The target, a thioredoxin-dependent peroxiredoxin from Flavobacteriales: MDILAKSIAQFNEVLASQIPAETLQAFQKSAQDLEEKQTGSKSLKIGERFPDFQLSNFDGQMHSLKDLLKNKLVIAFLRGSWCPYCNMEIQALQNELHQFKAKDVNLIVITPQPSNINSEWQQQQNAEFEILSDKGNLLAKKLGIDIELQEFVIPHYKAMGIDLLQINQTQQYSLPIPAVYVLDSHATITYKFMNPDYMKRVNIEELLNQL

The starting design, a 75-residue minibinder: RIKIRPFILRFPDHDVSPSVLQALLNQLYFFPRPGGDEKDTEKYFNFFVRFLMDLFIKNGGSPDDFEEFLKELRQ

Computed backbone of the complex, before any changes:
Amino acid sequence: MDILAKSIAQFNEVLASQIPAETLQAFQKSAQDLEEKQTGSKSLKIGERFPDFQLSNFDGQMHSLKDLLKNKLVIAFLRGSWCPYCNMEIQALQNELHQFKAKDVNLIVITPQPSNINSEWQQQQNAEFEILSDKGNLLAKKLGIDIELQEFVIPHYKAMGIDLLQINQTQQYSLPIPAVYVLDSHATITYKFMNPDYMKRVNIEELLNQL
Amino acid sequence: RIKIRPFILRFPDHDVSPSVLQALLNQLYFFPRPGGDEKDTEKYFNFFVRFLMDLFIKNGGSPDDFEEFLKELRQ
Repeated sequence: MDILAKSIAQFNEVLASQIPAETLQAFQKSAQDLEEKQTGSKSLKIGERFPDFQLSNFDGQMHSLKDLLKNKLVIAFLRGSWCPYCNMEIQALQNELHQFKAKDVNLIVITPQPSNINSEWQQQQNAEFEILSDKGNLLAKKLGIDIELQEFVIPHYKAMGIDLLQINQTQQYSLPIPAVYVLDSHATITYKFMNPDYMKRVNIEELLNQL
Repeated sequence: RIKIRPFILRFPDHDVSPSVLQALLNQLYFFPRPGGDEKDTEKYFNFFVRFLMDLFIKNGGSPDDFEEFLKELRQ
């Protein structure tokens, strides 16, 4: 089993033992509903060109797709610093960052969080890659990897201290589906992982074989 | 703001991987300021604090050391 998948399985055991059963069931139902609807199945595909973008970090520095491309570019869409699965994924990516650098492959993370929150998260994780702010989840929507949280799960997020409207400074409960894209030097998608079940994440060894 | 990695080093030996422990500590660190219902925040905080304290004590930590750790985390 992949190291990230092993960490997630252990975390899920902890979660099941510690939170109210009704909250756990709501989280599971939320993910199951999105899977059953095949959410994101019409999103941007392998062989298509990734859309241009300009996104900022905390210092107001703009990062464009063109400037981020090297031999290849890896883009991970994550939900935010509040998400334990995203935290485990960032750590797994950081642990393997030397392999990206060895092949002249750039890595970035994109979240809908404000850039100051992303910067604090980058510092907390000792991440040596940029975490950029997709305000309003607009790039994720353009790619077709967005969701709106179901009304039934929102109270459970709030009960756990997760107020997405406040965190993302928005009027919508919009989040990206966790996804990983690999782009060649022409911004063509050569590899894609995307799963509407936010508890499932990219296989790190599989990703490294795509660099 | 206090980095979570130094807190991980203060936990005794445990069965939970460093990655999972860091994810749990991030739940406490990044949820400090709900704009709304204080009761909901308190309930959430208590769930994860209770688990982390039980884990710390189970692995040989003292309750006094955990309370000091928690005060530092909340700074």

The site was largely helical. The target's F11, V14 and P84 offered a nonpolar surface, bordered by polar residues such as Q10, N87, Q91, E120 and Q124. The binder laid its second helix across this surface, while its third reached the target's Q18, A159 and M160. All structures and effects on binding described here were computed predictions, plausible but unmeasured.

## Candidate 1: F30M, G35K, F47W

With F30M, G35K and F47W, affinity was predicted to fall sharply. The binder's F30 had rested against the target's S81, E120, W121 and Q124, and F47 against target P20, while G35, in a loop, only grazed target Q166. The variant could not be placed reliably, and no single mutation could be blamed. The starting design remained the running best.

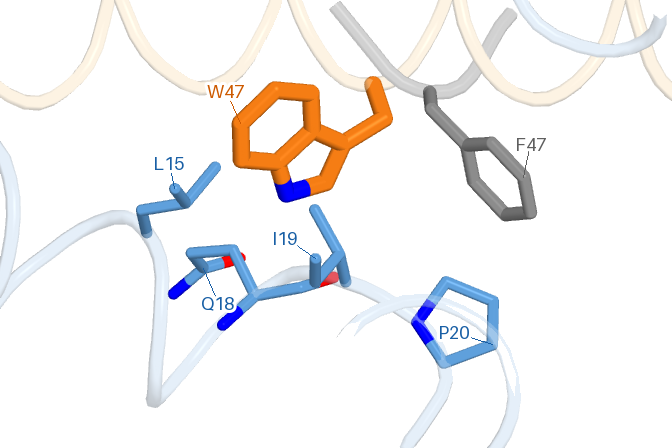
Binder mutation F47W beside target L15, Q18, I19 and P20, with the old side chain gray, the new one orange and target residues blue. These views use one predicted model apiece and draw its polar contacts as dashes; a bond that most other predictions lack is treated as absent in the text.

## Candidate 2: A23V, Y29L, D40N

The A23V, Y29L and D40N variant was predicted to engage the target less strongly than the running best. Binder A23 had touched target P84, Y29 had hydrogen-bonded to target E120 and Q124, and D40 had lain against target A159. Leucine could not supply those bonds, and valine may have crowded P84, but without a dependable pose both explanations were conjecture.

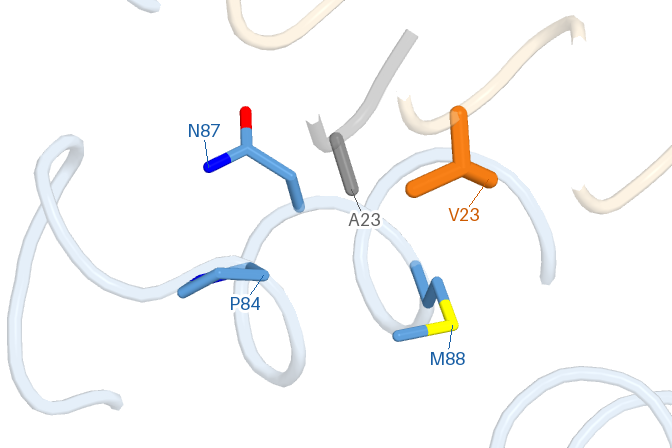
Binder mutation A23V with target P84, N87 and M88.

## Candidate 3: Q22N

The modelled interface for Q22N was better than that of the running best, and the mutation was kept. Shorter by one methylene, this second-helix side chain still touched target Q91 and hydrogen-bonded to target Q125, although both it and binder S19 lost their bonds to Q91. Binder N26 gained a bond to Q125, and R33 settled against target W82. The shorter amide may have let the helix seat more comfortably.

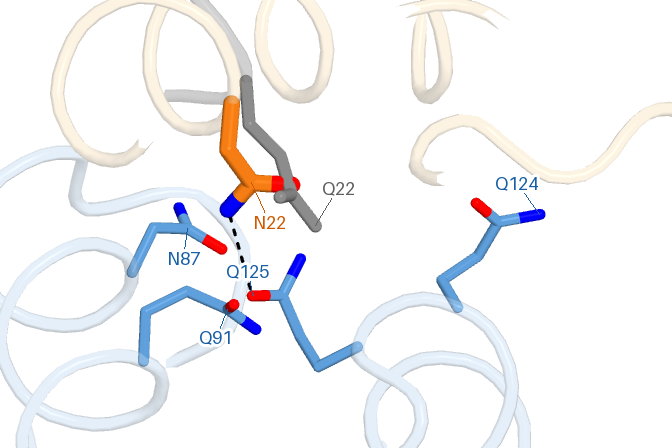
Binder mutation Q22N with target N87, Q91, Q124 and Q125.

## Candidate 4: V20R, A23F

What V20R and A23F produced was much weaker predicted binding. Binder V20 had nestled among target S7, Q10 and F11, and A23, one turn along, against target F11 and P84. No credible pose emerged. A long charged chain and an aromatic ring probably asked too much of spaces occupied by small residues.

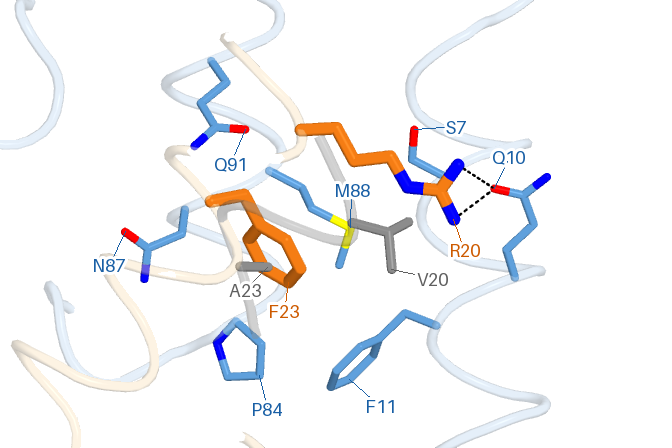
Binder mutations V20R and A23F with target S7, Q10, F11 and P84.

## Candidate 5: V20W, R33S

Given V20W and R33S, affinity was expected to drop steeply. Tryptophan brought a bulky ring to valine's niche, while serine replaced an arginine that had lain against target W82, G161 and I162 and hydrogen-bonded to the M160 backbone. Either could have done the damage, and the new contacts were uncertain.

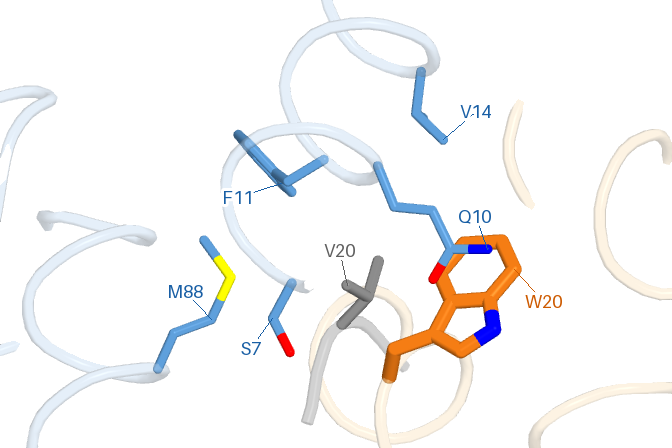
Binder mutation V20W, laid onto the earlier design's pose, with target S7, Q10, F11, V14 and M88.

## Candidate 6: I4M, N22K, R33L

The I4M, N22K and R33L variant was modelled as engaging the target far less strongly than the running best. Binder I4, in the first helix, had met target Q124 through packing and a backbone hydrogen bond. The other mutations removed the amide that bonded to target Q125 and the arginine that bonded to target M160. Those losses may have mattered, but no trustworthy structure was obtained.

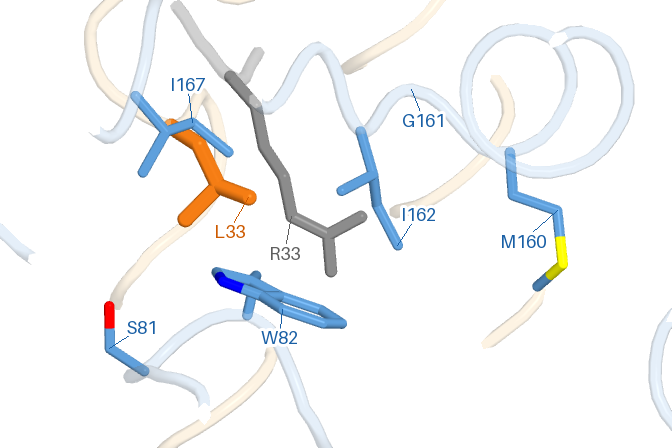
Binder mutation R33L with target W82, M160, G161 and I162.

## Candidate 7: V20L

For V20L alone, the predicted interface was far worse than that of the running best. Leucine preserved nonpolar character and added only one carbon, yet the binder no longer had a well-defined position. The fit against target S7, Q10 and F11 apparently depended on valine's size or branching.

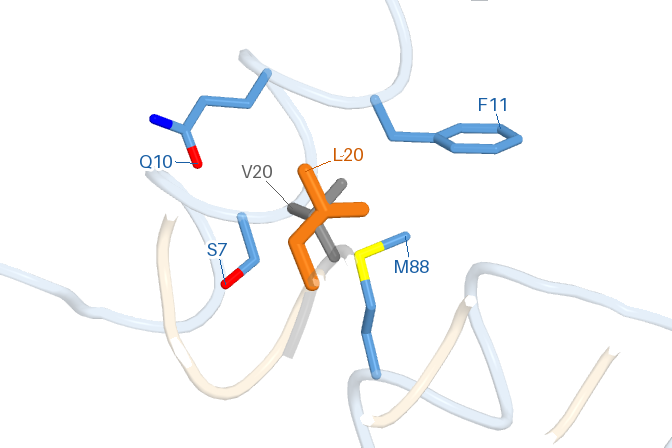
Binder mutation V20L with target S7, Q10, F11 and M88.

## Candidate 8: F51M

F51M produced essentially unaltered predicted binding and was not adopted. In the third helix, methionine kept phenylalanine's contacts with target V14 and Q18 and added L15. Changes elsewhere went both ways: binder S17 gained a hydrogen bond to target S7, while I4 and R33 lost theirs to target Q124 and M160. An aromatic ring seemed dispensable here.

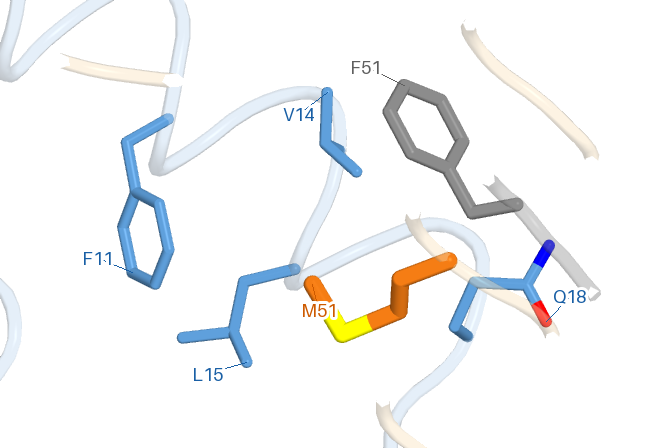
Binder mutation F51M with target F11, V14, L15 and Q18.

## Candidate 9: S17G

With S17G, computed affinity fell greatly. Binder S17, in the loop before the second helix, had made a backbone hydrogen bond to target Q10. Glycine could in principle do the same, so that contact did not explain the result. Added flexibility may have unsettled the loop, though the variant's placement was too uncertain to tell.

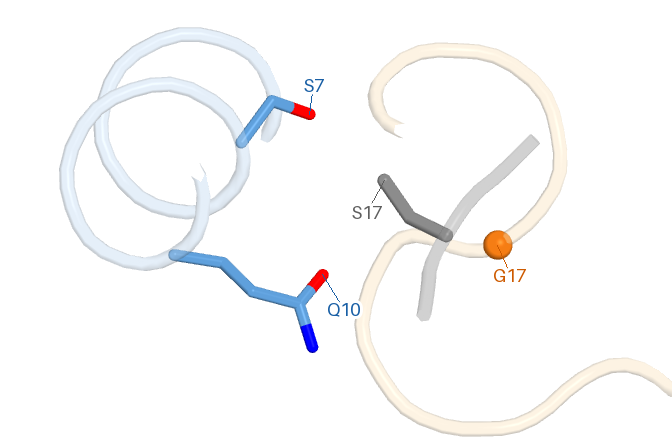
Binder mutation S17G with target S7 and Q10.

## Candidate 10: Y44H

The Y44H variant was predicted to hold the target less strongly than the running best. From the third helix, tyrosine had spanned target I19, P20, A159 and M160 and hydrogen-bonded to T23. Histidine kept A159 and M160 and bonded to the backbones of A159 and G161, but lost the other side of the span. Bridging both patches appeared to be worth more than the new bonds.

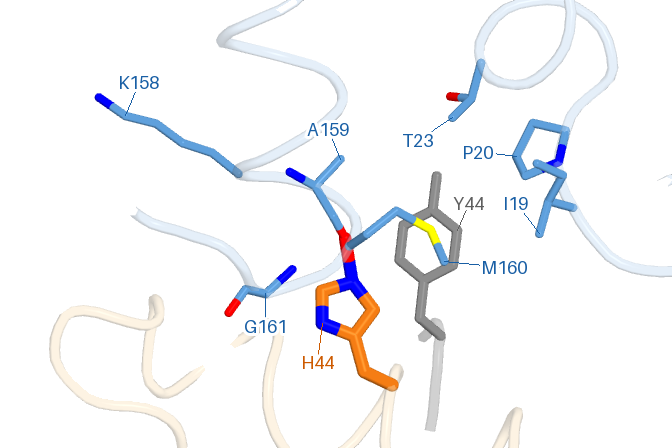
Binder mutation Y44H with target I19, P20, T23, A159, M160 and G161.

## Candidate 11: V20A

The computed interface for V20A was far poorer than that of the running best. No reliable pose was found, but alanine presumably left a gap against target S7, Q10 and F11. Since both smaller and larger nonpolar residues had fared badly, the position seemed to require a close match of shape.

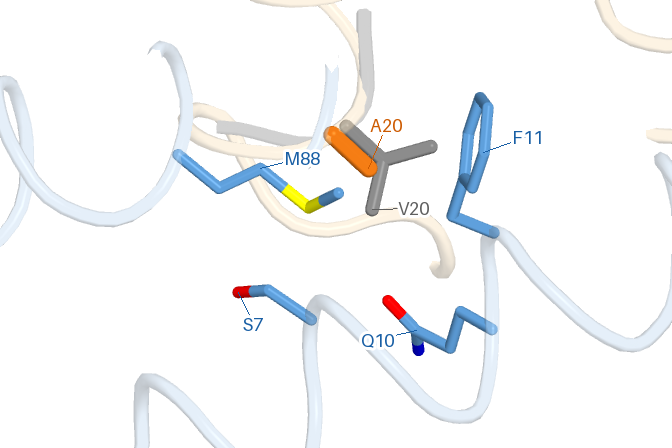
Binder mutation V20A with target S7, Q10, F11 and M88.

## Candidate 12: G36T, F47L

What G36T and F47L yielded was tighter predicted binding, and both were carried forward. In the binder's loop, threonine lay against target G161, which glycine had only brushed. Leucine largely gave up phenylalanine's contact with target Q18, and binder R33 drew away from target G161 and I162. Threonine may have steadied the loop, but the contacts did not clearly explain the gain, and neither mutation was tried alone.

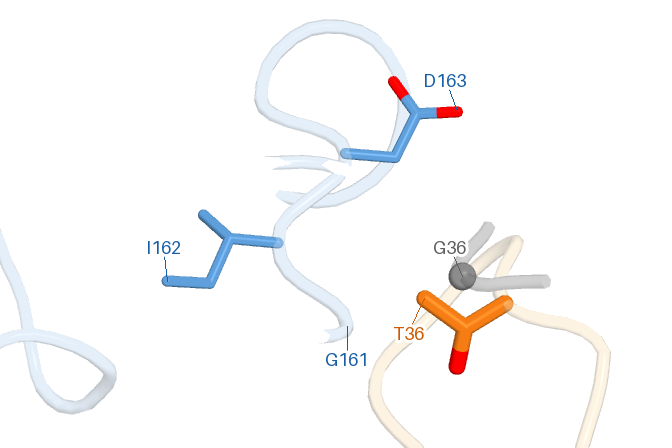
Binder mutation G36T with target G161, I162 and D163.

## Candidate 13: N22Q, F51L

With N22Q and F51L, affinity was expected to decrease. The restored glutamine touched target Q91 but lacked asparagine's hydrogen bond to Q125. Leucine still met target V14 and Q18, although binder L24 lost V14 and binder V20 lost target Q10. The result agreed with the earlier preference for asparagine, without excluding a cost from F51L.

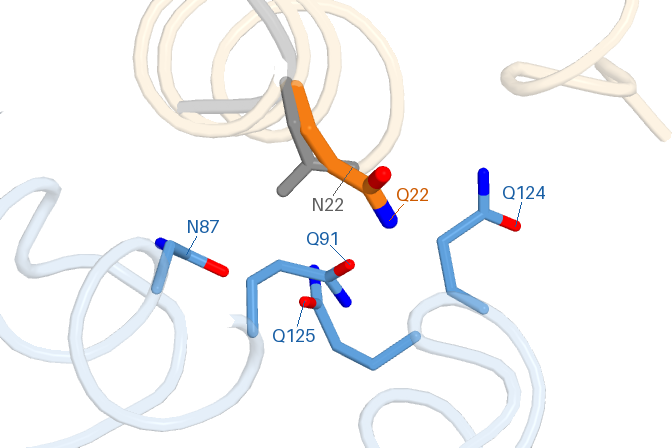
Binder mutation N22Q with target N87, Q91, Q124 and Q125.

## Candidate 14: N26M, Q27M

The N26M and Q27M variant was predicted to engage the target more strongly, and became the running best. In the middle of the second helix, N26 had hydrogen-bonded to target N87, Q125 and the S81 backbone, and Q27 to the backbone of target W82. M26 instead lay against target N87, Q124 and Q125, while M27 only skimmed target P84 and M160. Binder A23 gained contact with target M88, and F31 with target M160 and G161. Buried amides must shed their water, so the lost bonds may have been worth less than the nonpolar packing that came with this pair.

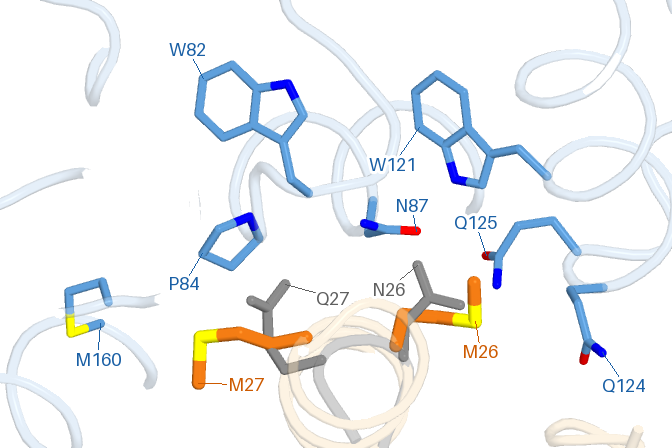
Binder mutations N26M and Q27M with target W82, P84, N87, Q124, Q125 and M160.

## Candidate 15: S19I, P34Y, L70V

The modelled interface for S19I, P34Y and L70V surpassed that of the running best, and all three were retained. Where serine had made only glancing contact, isoleucine fitted against target S7, M88 and A92. Tyrosine, replacing a proline with no lasting contact, reached target I117 and hydrogen-bonded to E120. Position 70, in the binder's fourth helix, had no steady partner on the target before or after. New contacts at both ends of the second helix offered a plausible explanation, though the contributions were not separated.

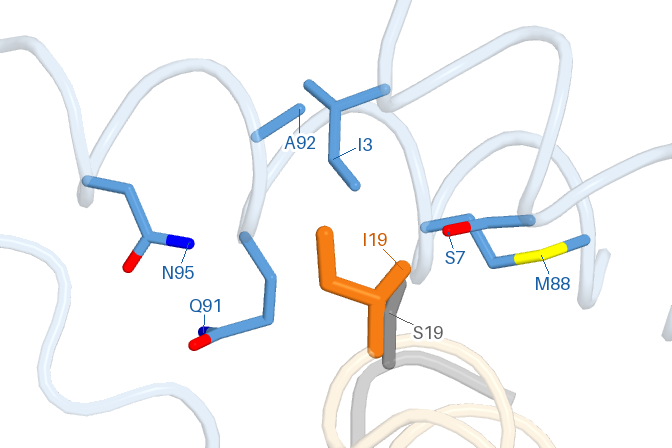
Binder mutation S19I with target S7, M88, Q91 and A92.

## Candidate 16: T36K, Y44H

T36K and Y44H brought much weaker predicted binding. Binder T36 had hydrogen-bonded to the backbone of target K158 and rested against G161 and D163; lysine preserved only the bond between its own backbone and that of G161. Histidine made no persistent contact, abandoning target I19, P20, A159 and M160. Y44H had been unfavorable alone in an earlier background, and losing threonine may have compounded the harm.

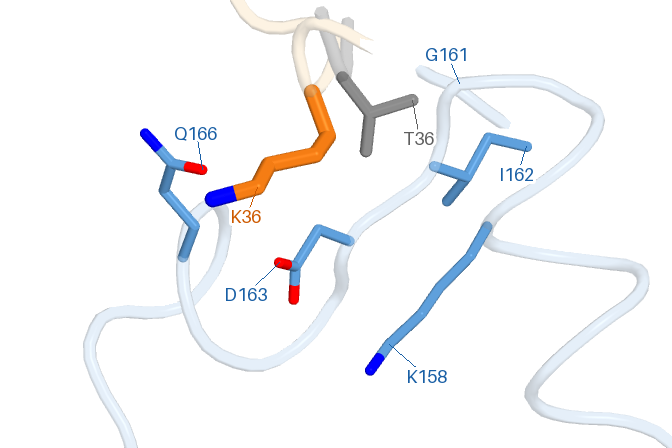
Binder mutation T36K with target K158, G161, I162 and D163.

## The final design

Candidate 15 was the best overall, with predicted binding far better than that of the start. It carried S19I, Q22N, N26M, Q27M, P34Y, G36T, F47L and L70V.

Its sequence: RIKIRPFILRFPDHDVSPIVLNALLMMLYFFPRYGTDEKDTEKYFNLFVRFLMDLFIKNGGSPDDFEEFVKELRQ

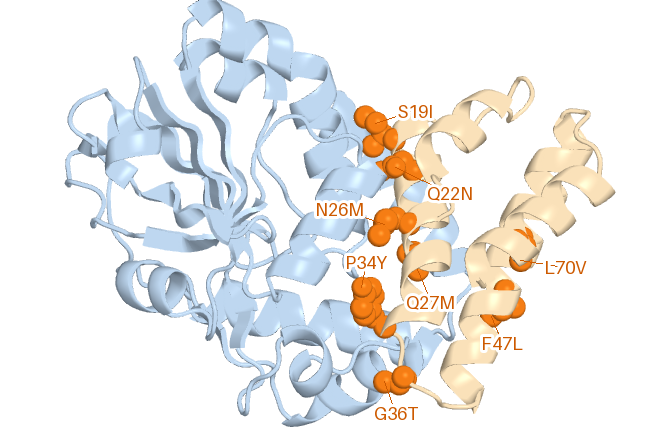
The whole final complex, with the target pale blue, the binder pale orange and side chains that differ from the start as orange spheres.

The predictions favored a binder whose second helix presented a closely fitted nonpolar face. The clearest requirement was valine at position 20, against target S7, Q10 and F11. Nearby, the binder's small A23 and nonpolar L24, M26 and M27 covered target F11, V14, P84, N87 and W121, while asparagine was preferred to glutamine at 22, beside target Q91 and Q125. Isoleucine at 19, tyrosine at 34 and threonine at 36 extended the interface, although these, like the methionines, were supported only in combination. On the third helix, tyrosine at 44 bridged target I19 and P20 to A159 and M160, and position 51 accepted phenylalanine or methionine.

The predictions argued against resizing binder V20, placing glycine at 17 or substituting histidine at 44. Less certainly, because other mutations accompanied them, they also discouraged enlarging binder A23, replacing Y29, F30 or R33, and putting lysine at 22 or 36.